# Design steps for a minibinder against a DUF7768 domain-containing protein

The target is a DUF7768 domain-containing protein.

Target sequence: MGINKYNSEGYYDPTTYEALSNIEKEEKAARRVYRPLVYICSPYAGDVERNVNMARLYSRFAVRNTCIPLAPHLLFPQFMDDGIPAERELVLFMGMVLLTKCEQVWVFGSVISSGMRAEIEKAEKKNIPVRYFTEELEETPCVN

Starting binder: QAALEDDAEFYAQLAQAMEEILEILLESLPGVDEKMARGAKKFLKEYMKFLAEIVAEDAEEKKKKKKK

Computed backbone of the complex, before any changes:
Amino acid sequence: MGINKYNSEGYYDPTTYEALSNIEKEEKAARRVYRPLVYICSPYAGDVERNVNMARLYSRFAVRNTCIPLAPHLLFPQFMDDGIPAERELVLFMGMVLLTKCEQVWVFGSVISSGMRAEIEKAEKKNIPVRYFTEELEETPCVN
Amino acid sequence: QAALEDDAEFYAQLAQAMEEILEILLESLPGVDEKMARGAKKFLKEYMKFLAEIVAEDAEEKKKKKKK
């Protein structure tokens, strides 16, 4: 589909000088700040404006820690209305699909909503590492 | 110059990740119509701008800290 796939040698099946030079250039360009996808698990309901602003802050934190954040609260409200029940169900389903494609789930805050708990449980079932942070962006070793 | 190249690599990785995410969403949701697909594409473009601005702000903060 649109996912890049390497052959058995990584890029090309080369034996020529030009092919070797191209491989070296690609490795240098691909060096390699690898940035894993991380799912931002944070509150939404209640003070929505504040919670969206906090999701922006959590996303900034992830970028500064060399990750690519997926924050559903910044993504879905642009083209789906969470207040319409059918669209809310679709948003929740799409969020779970995206979560399973992330390498980690980052949970923020001390209050874990039922929606957040469902996301954490999904990550655990899929063996996706879950990391916890306070609203002050300090990683904590424990939940509950 | 090296910092500019690092930013360009970040933007390329971000763009590729967002395109892959969009493809996954469109493939996973048989109920997604053209209107929803266009909205998702537009939003991913805006989301990439948001992340790029954060990277640019971080680079400016690092320059200011060096100056201190």
């Amino acid at each position: 589909m649109g996912i890049n796939k390497y052959n058995s040698e990584g890029y090309y099946d080369p034996t020529t000088y030009e092919a070797l030079s191209n491989i070296e250039k690609e490795e240098k360009a691909a060096r390699r700040v690898y940035r894993p996808l991380v799912y931002i698990c944070s509150p939404y309901a209640g003070d929505v404006e504040r919670n969206v602003n906090m999701a922006r802050l959590y996303s900034r934190f992830a970028v500064r820690n060399t990750c690519i954040p997926l924050a559903p609260h910044l993504l879905f409200p642009q083209f789906m209305d969470d207040g319409i029940p059918a669209e809310r169900e679709l948003v929740l389903f799409m969020g779970m699909v995206l979560l399973t494609k992330c390498e980690q789930v980052w949970v923020f805050g001390s209050v874990i909503s039922s929606g957040m708990r469902a996301e954490i449980e999904k990550a655990e079932k899929k063996n996706i590492p879950v990391r916890y942070f306070t609203e002050e962006l300090e990683e904590t070793p424990c939940v509950n | 110059q090296a910092a500019l190249e690092d930013d360009a690599e970040f933007y390329a990785q971000l763009a590729q990740a967002m395109e892959e995410i969009l493809e996954i969403l469109l493939e996973s949701l048989p109920g997604v119509d053209e209107k929803m697909a266009r909205g998702a594409k537009k939003f991913l473009k805006e989301y990439m701008k948001f992340l790029a601005e954060i990277v640019a702000e971080d680079a400016e903060e690092k320059k200011k800290k060096k100056k201190k």

All structures and binding outcomes here are computed from models of the complex, not measured.

## 1. Position 24

Predicted affinity after changing I to Q at position 24 stands level with that of the parent, the best design so far, here the starting binder. The start has no reliable placement on the target. Q24, in the binder's first helix, hydrogen-bonds to target K101, but this brings no evident gain and is not kept.

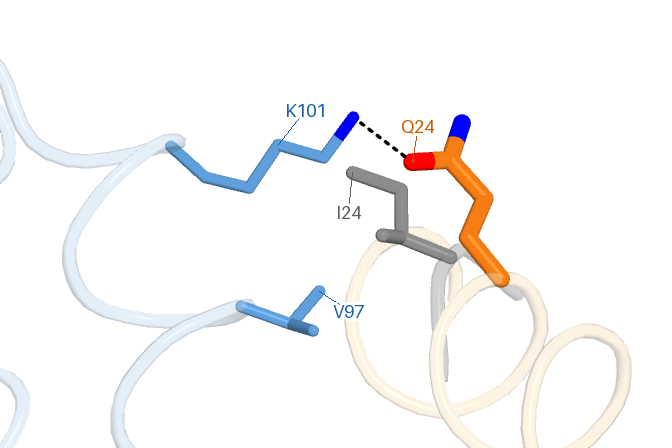
I to Q at position 24 near target V97 and K101, with the old side chain gray, the new one orange and target residues blue. The close-ups each come from a single predicted structure, whose polar contacts are dashed; the description keeps to bonds found in a majority of the models.

## 2. Positions 9, 47 and 58

Benchmarked against the parent, a variant with E to D at position 9, Y to I at position 47 and D to E at position 58 ranks lower for predicted binding. Neither design docks convincingly, so contacts cannot explain the drop. All three changes are discarded.

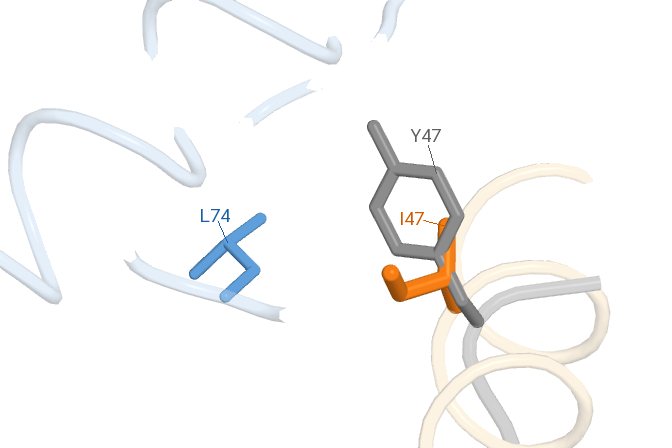
Y to I at position 47 near target L74, with the old binder laid onto the new pose.

## 3. Positions 16, 21 and 24

If the binder acquires Q to E at position 16, I to V at position 21 and I to T at position 24, the complex is predicted to be more stable. A defined pose emerges, with V21 against target L98 and T24 against target K101, while E16 finds no consistent partner. Smaller side chains may let the first helix settle closer, though no change is isolated. This becomes the parent.

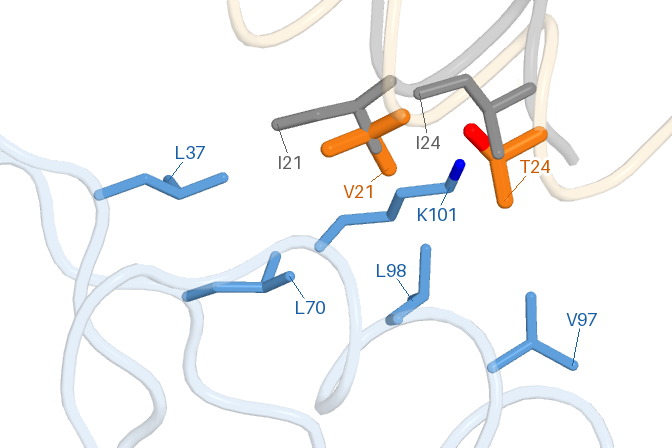
I to V at position 21 and I to T at position 24, with target L37, L70, V97, L98 and K101.

## 4. Position 39

With G to R at position 39 in place, the target is engaged about as well as by the parent in the model. G39, in the binder's second helix, only grazes target F79. R39 lies against that residue and hydrogen-bonds to its backbone, and binder F10 gains contact with target V63. The additions bring no clear benefit, and the parent stays.

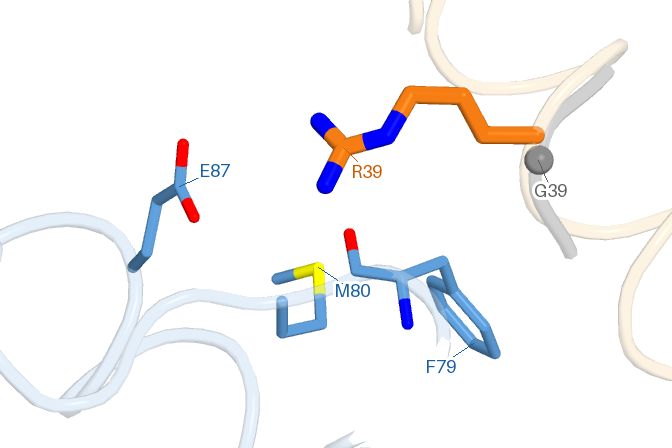
G to R at position 39, with target F79, M80 and E87.

## 5. Position 28

Computed affinity after S to H at position 28 is about level with the parent's. S28, late in the first helix, rests on target V97, and the larger H28 also reaches target F93. This hydrophobic patch seems to accept the ring without rewarding it, so S28 remains.

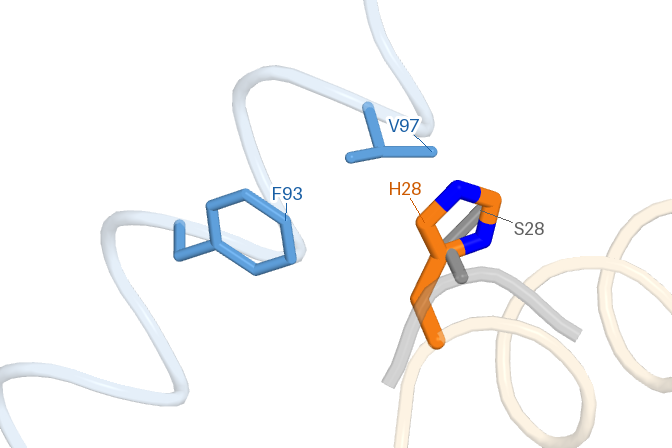
S to H at position 28, with target F93 and V97.

## 6. Position 57

The variant with E to Y at position 57 ranks about equally with the parent for predicted binding. E57, in the second helix, forms a salt bridge with target R60, whereas Y57 merely brushes target R64. Binder Q13, T24 and S28 also lose contacts. The bridge appears dispensable, but the change is not adopted.

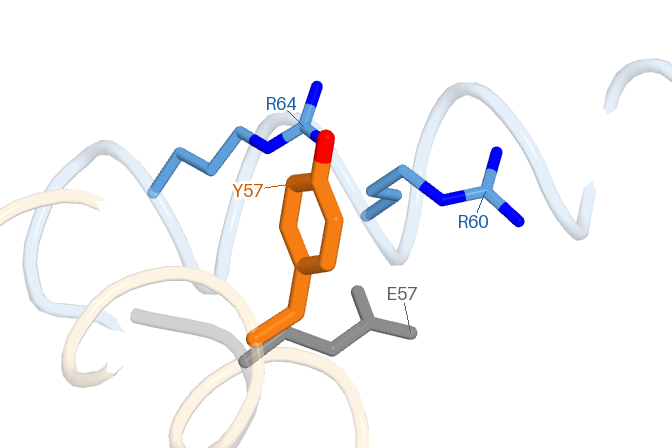
E to Y at position 57, with target R60 and R64.

## 7. Positions 25, 43 and 47

Given L to F at position 25, F to W at position 43 and Y to L at position 47, the complex is expected to be far less stable. In the parent, L25 sits against target M94 and L98, and F43 against target Q78 and F79. Binder Y47 lies along target P69, L70 and L74 and hydrogen-bonds to the backbone of P69 and A71.

The variant has no dependable pose and is dropped. Larger rings may crowd the interface, and leucine lacks tyrosine's hydroxyl, but these effects cannot be separated.

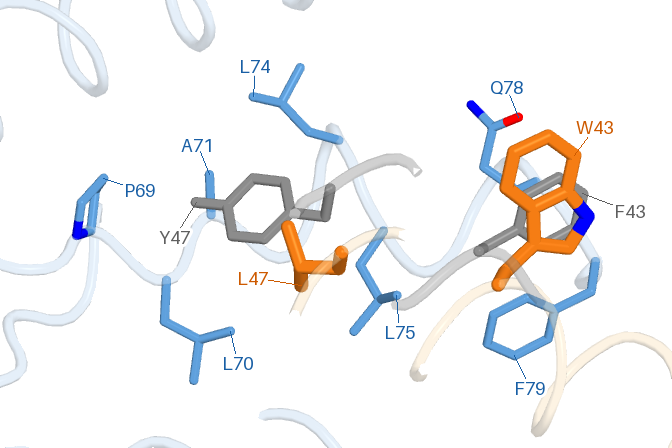
F to W at position 43 and Y to L at position 47, with target P69, L70, A71, L74, L75, Q78 and F79.

## 8. Positions 39 and 43

With G to R at position 39 and F to M at position 43, the modelled binder engages the target better than the parent does. R39 leans on target F79 and forms a salt bridge with target E87. Where F43 met target Q78 and F79, M43 meets L75, F79 and M94, a more hydrophobic set that may suit its flexible chain.

Elsewhere, binder E9 and E57 pair with target R32 and R56, while binder Y47, F50 and I54 shed some packing. R39 alone was neutral in step 4, which points to M43 or the combination. Both are carried forward.

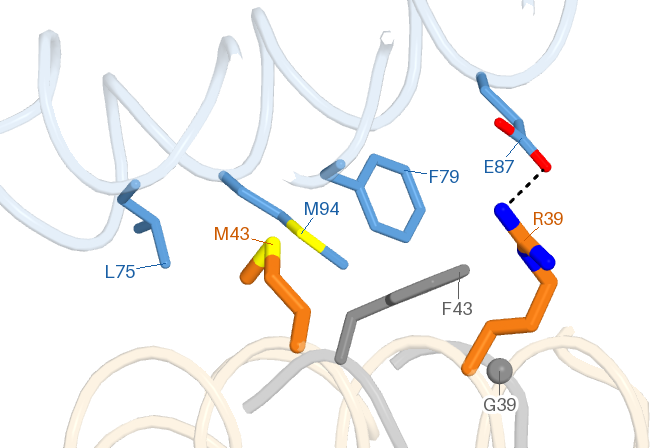
F to M at position 43 and G to R at position 39, with target L75, F79, E87 and M94 and the old binder laid onto the new pose.

## 9. Position 49

Predicted affinity after K to E at position 49 stands level with the parent's. Neither side chain at this second-helix position holds a lasting contact with the target, which probably explains why reversing the charge matters little. K49 stays.

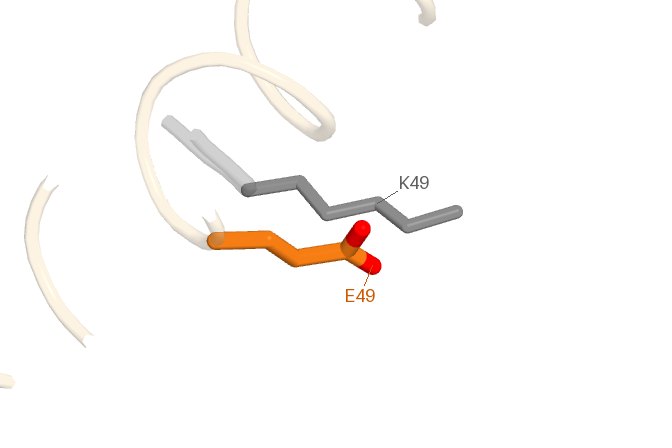
K to E at position 49, with no target residue close enough to draw.

## 10. Position 21

Against the parent, the variant with V to T at position 21 ranks lower for computed binding. Both residues touch target L98, but threonine replaces a methyl with a hydroxyl, probably a poorer neighbor for leucine. The salt bridges from binder E9 and E57 also disappear, as does the hydrogen bond from binder Q13 to the backbone of target R35. V21 is retained.

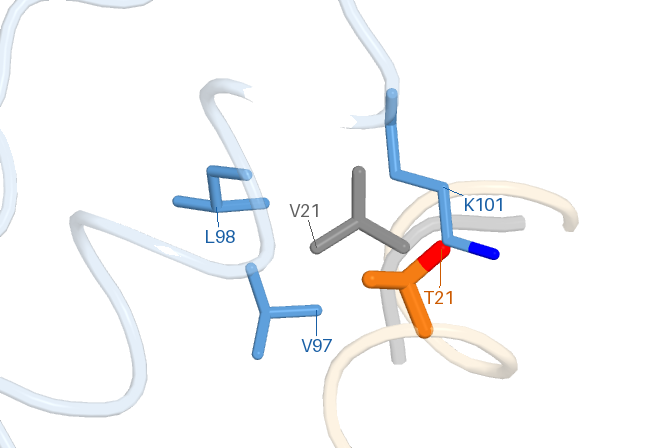
V to T at position 21, with target V97, L98 and K101.

## 11. Position 10

If the binder takes F to M at position 10, the complex is predicted to be about as stable as before. F10, early in the first helix, spans target R35, V63 and I68, while M10 keeps only R35. Binder Q13, E57 and D58 lose polar contacts, but binder F50 and I54 gain packing against target S59 and V63, perhaps compensating. The parent is unchanged.

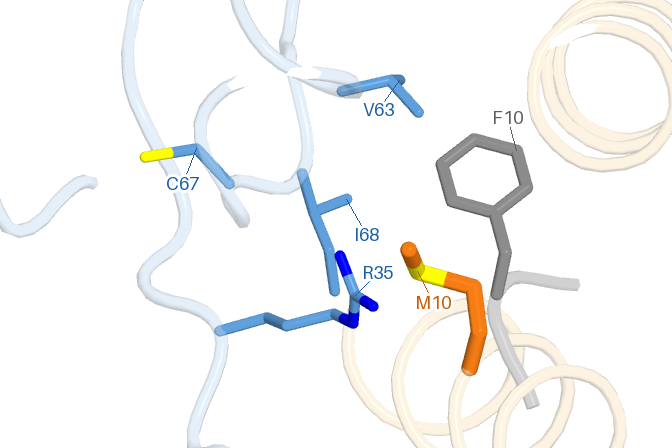
F to M at position 10, with target R35, V63, C67 and I68.

## 12. Position 9

With E to D at position 9, the target is predicted to be engaged better than by the parent. The salt bridge moves from target R32 to R35 in the same loop. The shorter acid may hold more firmly beside R35, which binder F10 and Q13 also contact. D9 was part of the discarded set in step 2, but here it is tested alone on a docked parent and is kept.

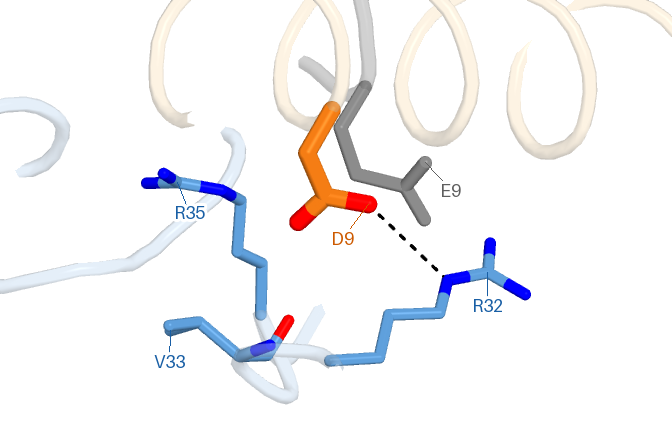
E to D at position 9, with target R32, V33 and R35.

## 13. Positions 16, 43 and 44

Computed affinity after E to G at position 16, M to L at position 43 and L to E at position 44 falls far below the parent's. Position 16 has no regular partner either way, but glycine can weaken a helix. L43 keeps target L75, F76 and F79 while trading M94 for Q78, and E44 loses the faint contact L44 had with target L75.

Binder M36, R39 and E57 lose contacts too. A charge near hydrophobic surface may add to the cost, though no single cause is established. None of the changes is kept.

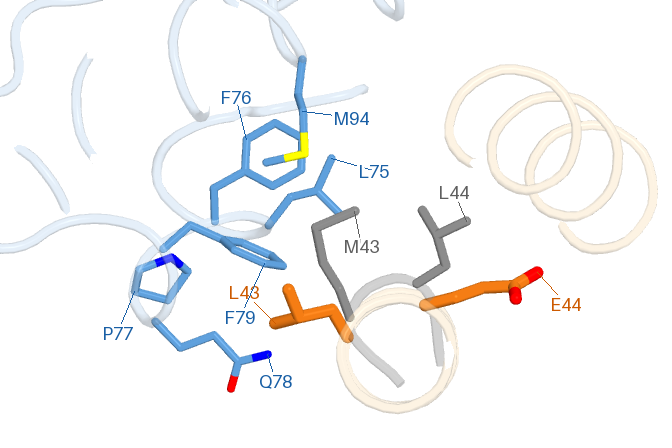
M to L at position 43 and L to E at position 44, with target L75, F76, P77, Q78, F79 and M94.

## 14. Position 13

The variant with Q to E at position 13 ranks below the parent for predicted binding. Q13, in the first helix, rests against target R35 and hydrogen-bonds to the backbone of target V33 and R35. E13 only skims target I68. Despite the nearby arginines, this loop seems to need an amide, which can donate hydrogen bonds as well as accept them. Q13 stays.

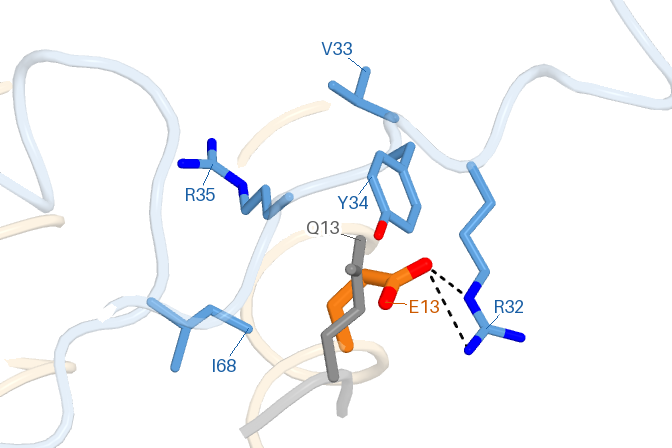
Q to E at position 13, with target R32, V33, Y34, R35 and I68.

## 15. Position 50

Once the binder acquires F to R at position 50, the complex is expected to be more stable. F50, in the second helix, lies against target R56 and L74, whereas R50 makes only glancing contact with target L74 and Q78. Binder R39 and D58 also lose contacts. These shifts do not explain the gain, but R50 is carried forward.

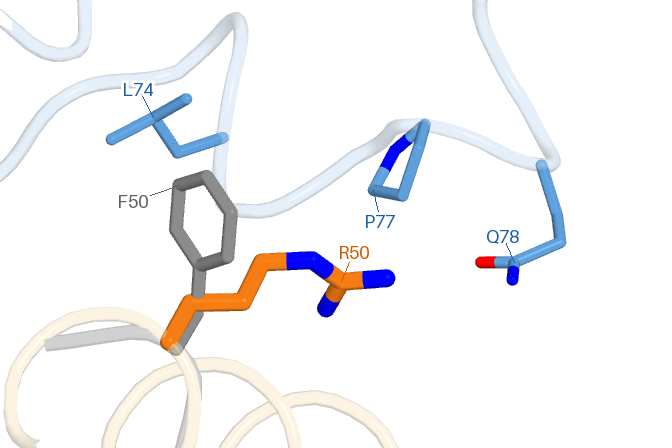
F to R at position 50, with target L74, P77 and Q78 and the old binder laid onto the new pose.

## 16. Position 40

With A to L at position 40, the modelled target is engaged better than by the parent. A40, in the second helix, makes no sustained contact, while L40 reaches target M94. Binder A17 also comes against target I68. The longer hydrophobic side chain plausibly fills a gap, and this variant becomes the parent.

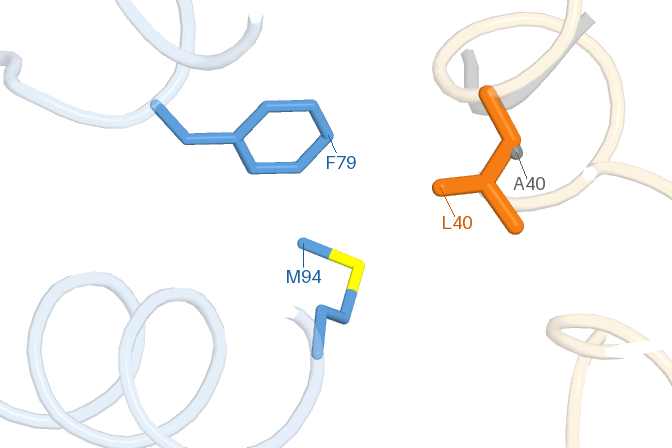
A to L at position 40, with target F79 and M94.

## 17. Position 10

Predicted affinity after F to M at position 10 stands below that of the current parent. As in step 11, M10 keeps target R35 but gives up V63 and I68. This time no new packing appears elsewhere, which may be why a previously neutral change now carries a cost. F10 is retained.

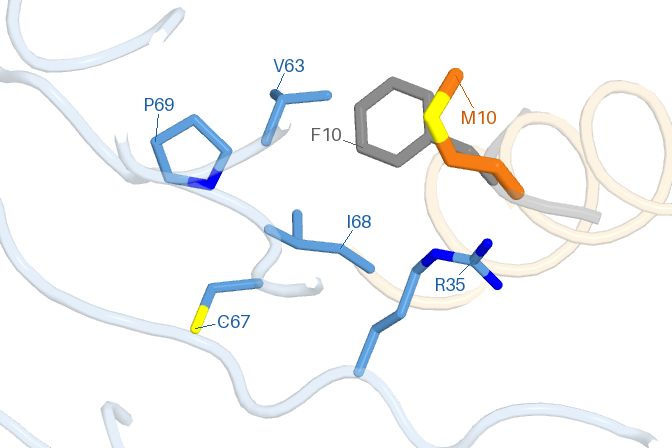
F to M at position 10, with target R35, V63, C67, I68 and P69.

## 18. Position 57

Benchmarked against the parent, the variant with E to D at position 57 ranks about equally for computed binding. Both acids form a salt bridge with target R56, whose long, flexible side chain can probably accommodate either length. E57 stays.

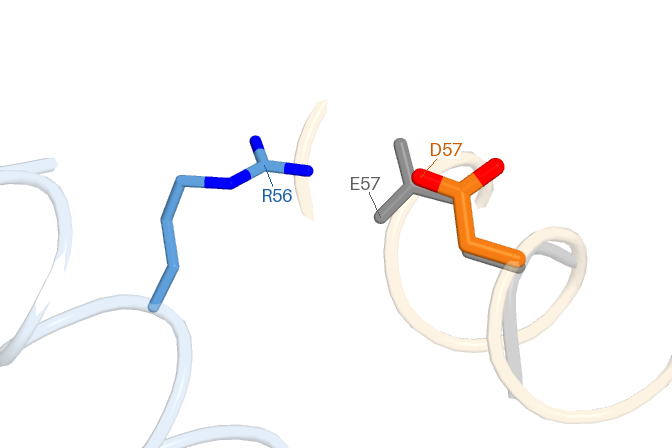
E to D at position 57, with target R56.

## The final design and what the target favors

The best design overall comes from step 16. It carries D9, E16, V21, T24, R39, L40, M43 and R50, has a confidently modelled interface, and is predicted to bind far better than the start.

Final binder: QAALEDDADFYAQLAEAMEEVLETLLESLPGVDEKMARRLKKMLKEYMKRLAEIVAEDAEEKKKKKKK

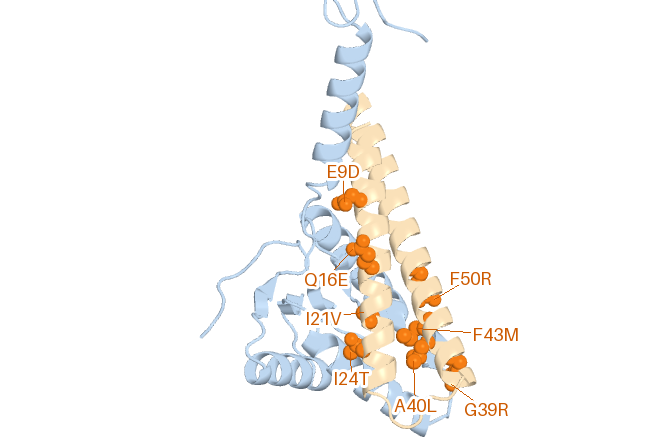
The whole final complex, with the target pale blue, the binder pale orange and side chains that differ from the start as orange spheres.

The predictions favor a hydrophobic center: binder V21 and L25 against target L98, L40 against M94, and a flexible M43 among L75, F76 and F79. Binder L29 and M36 extend this surface over target L90, and an aromatic F10 covers target V63 and I68.

Hydrogen bonds to the target's backbone accompany that packing. They come from the amide of binder Q13 to V33 and R35, from Y47 to P69 and A71 and, in the final model, from R50 to L74. Complementary charges surround them, with binder D9 pairing with target R35, E16 with R32, R39 with E87, and E57, D58 and E61 with R56, R64 and R60.

Binder positions 28, 49 and 57 tolerate the replacements tried. The models argue against a hydroxyl at 21, an acid at 13 and, in the final context, methionine at 10. Larger rings at 25 and 43, loss of Y47, glycine at 16, leucine at 43 and an acid at 44 also call for caution, though each was tried only alongside other changes.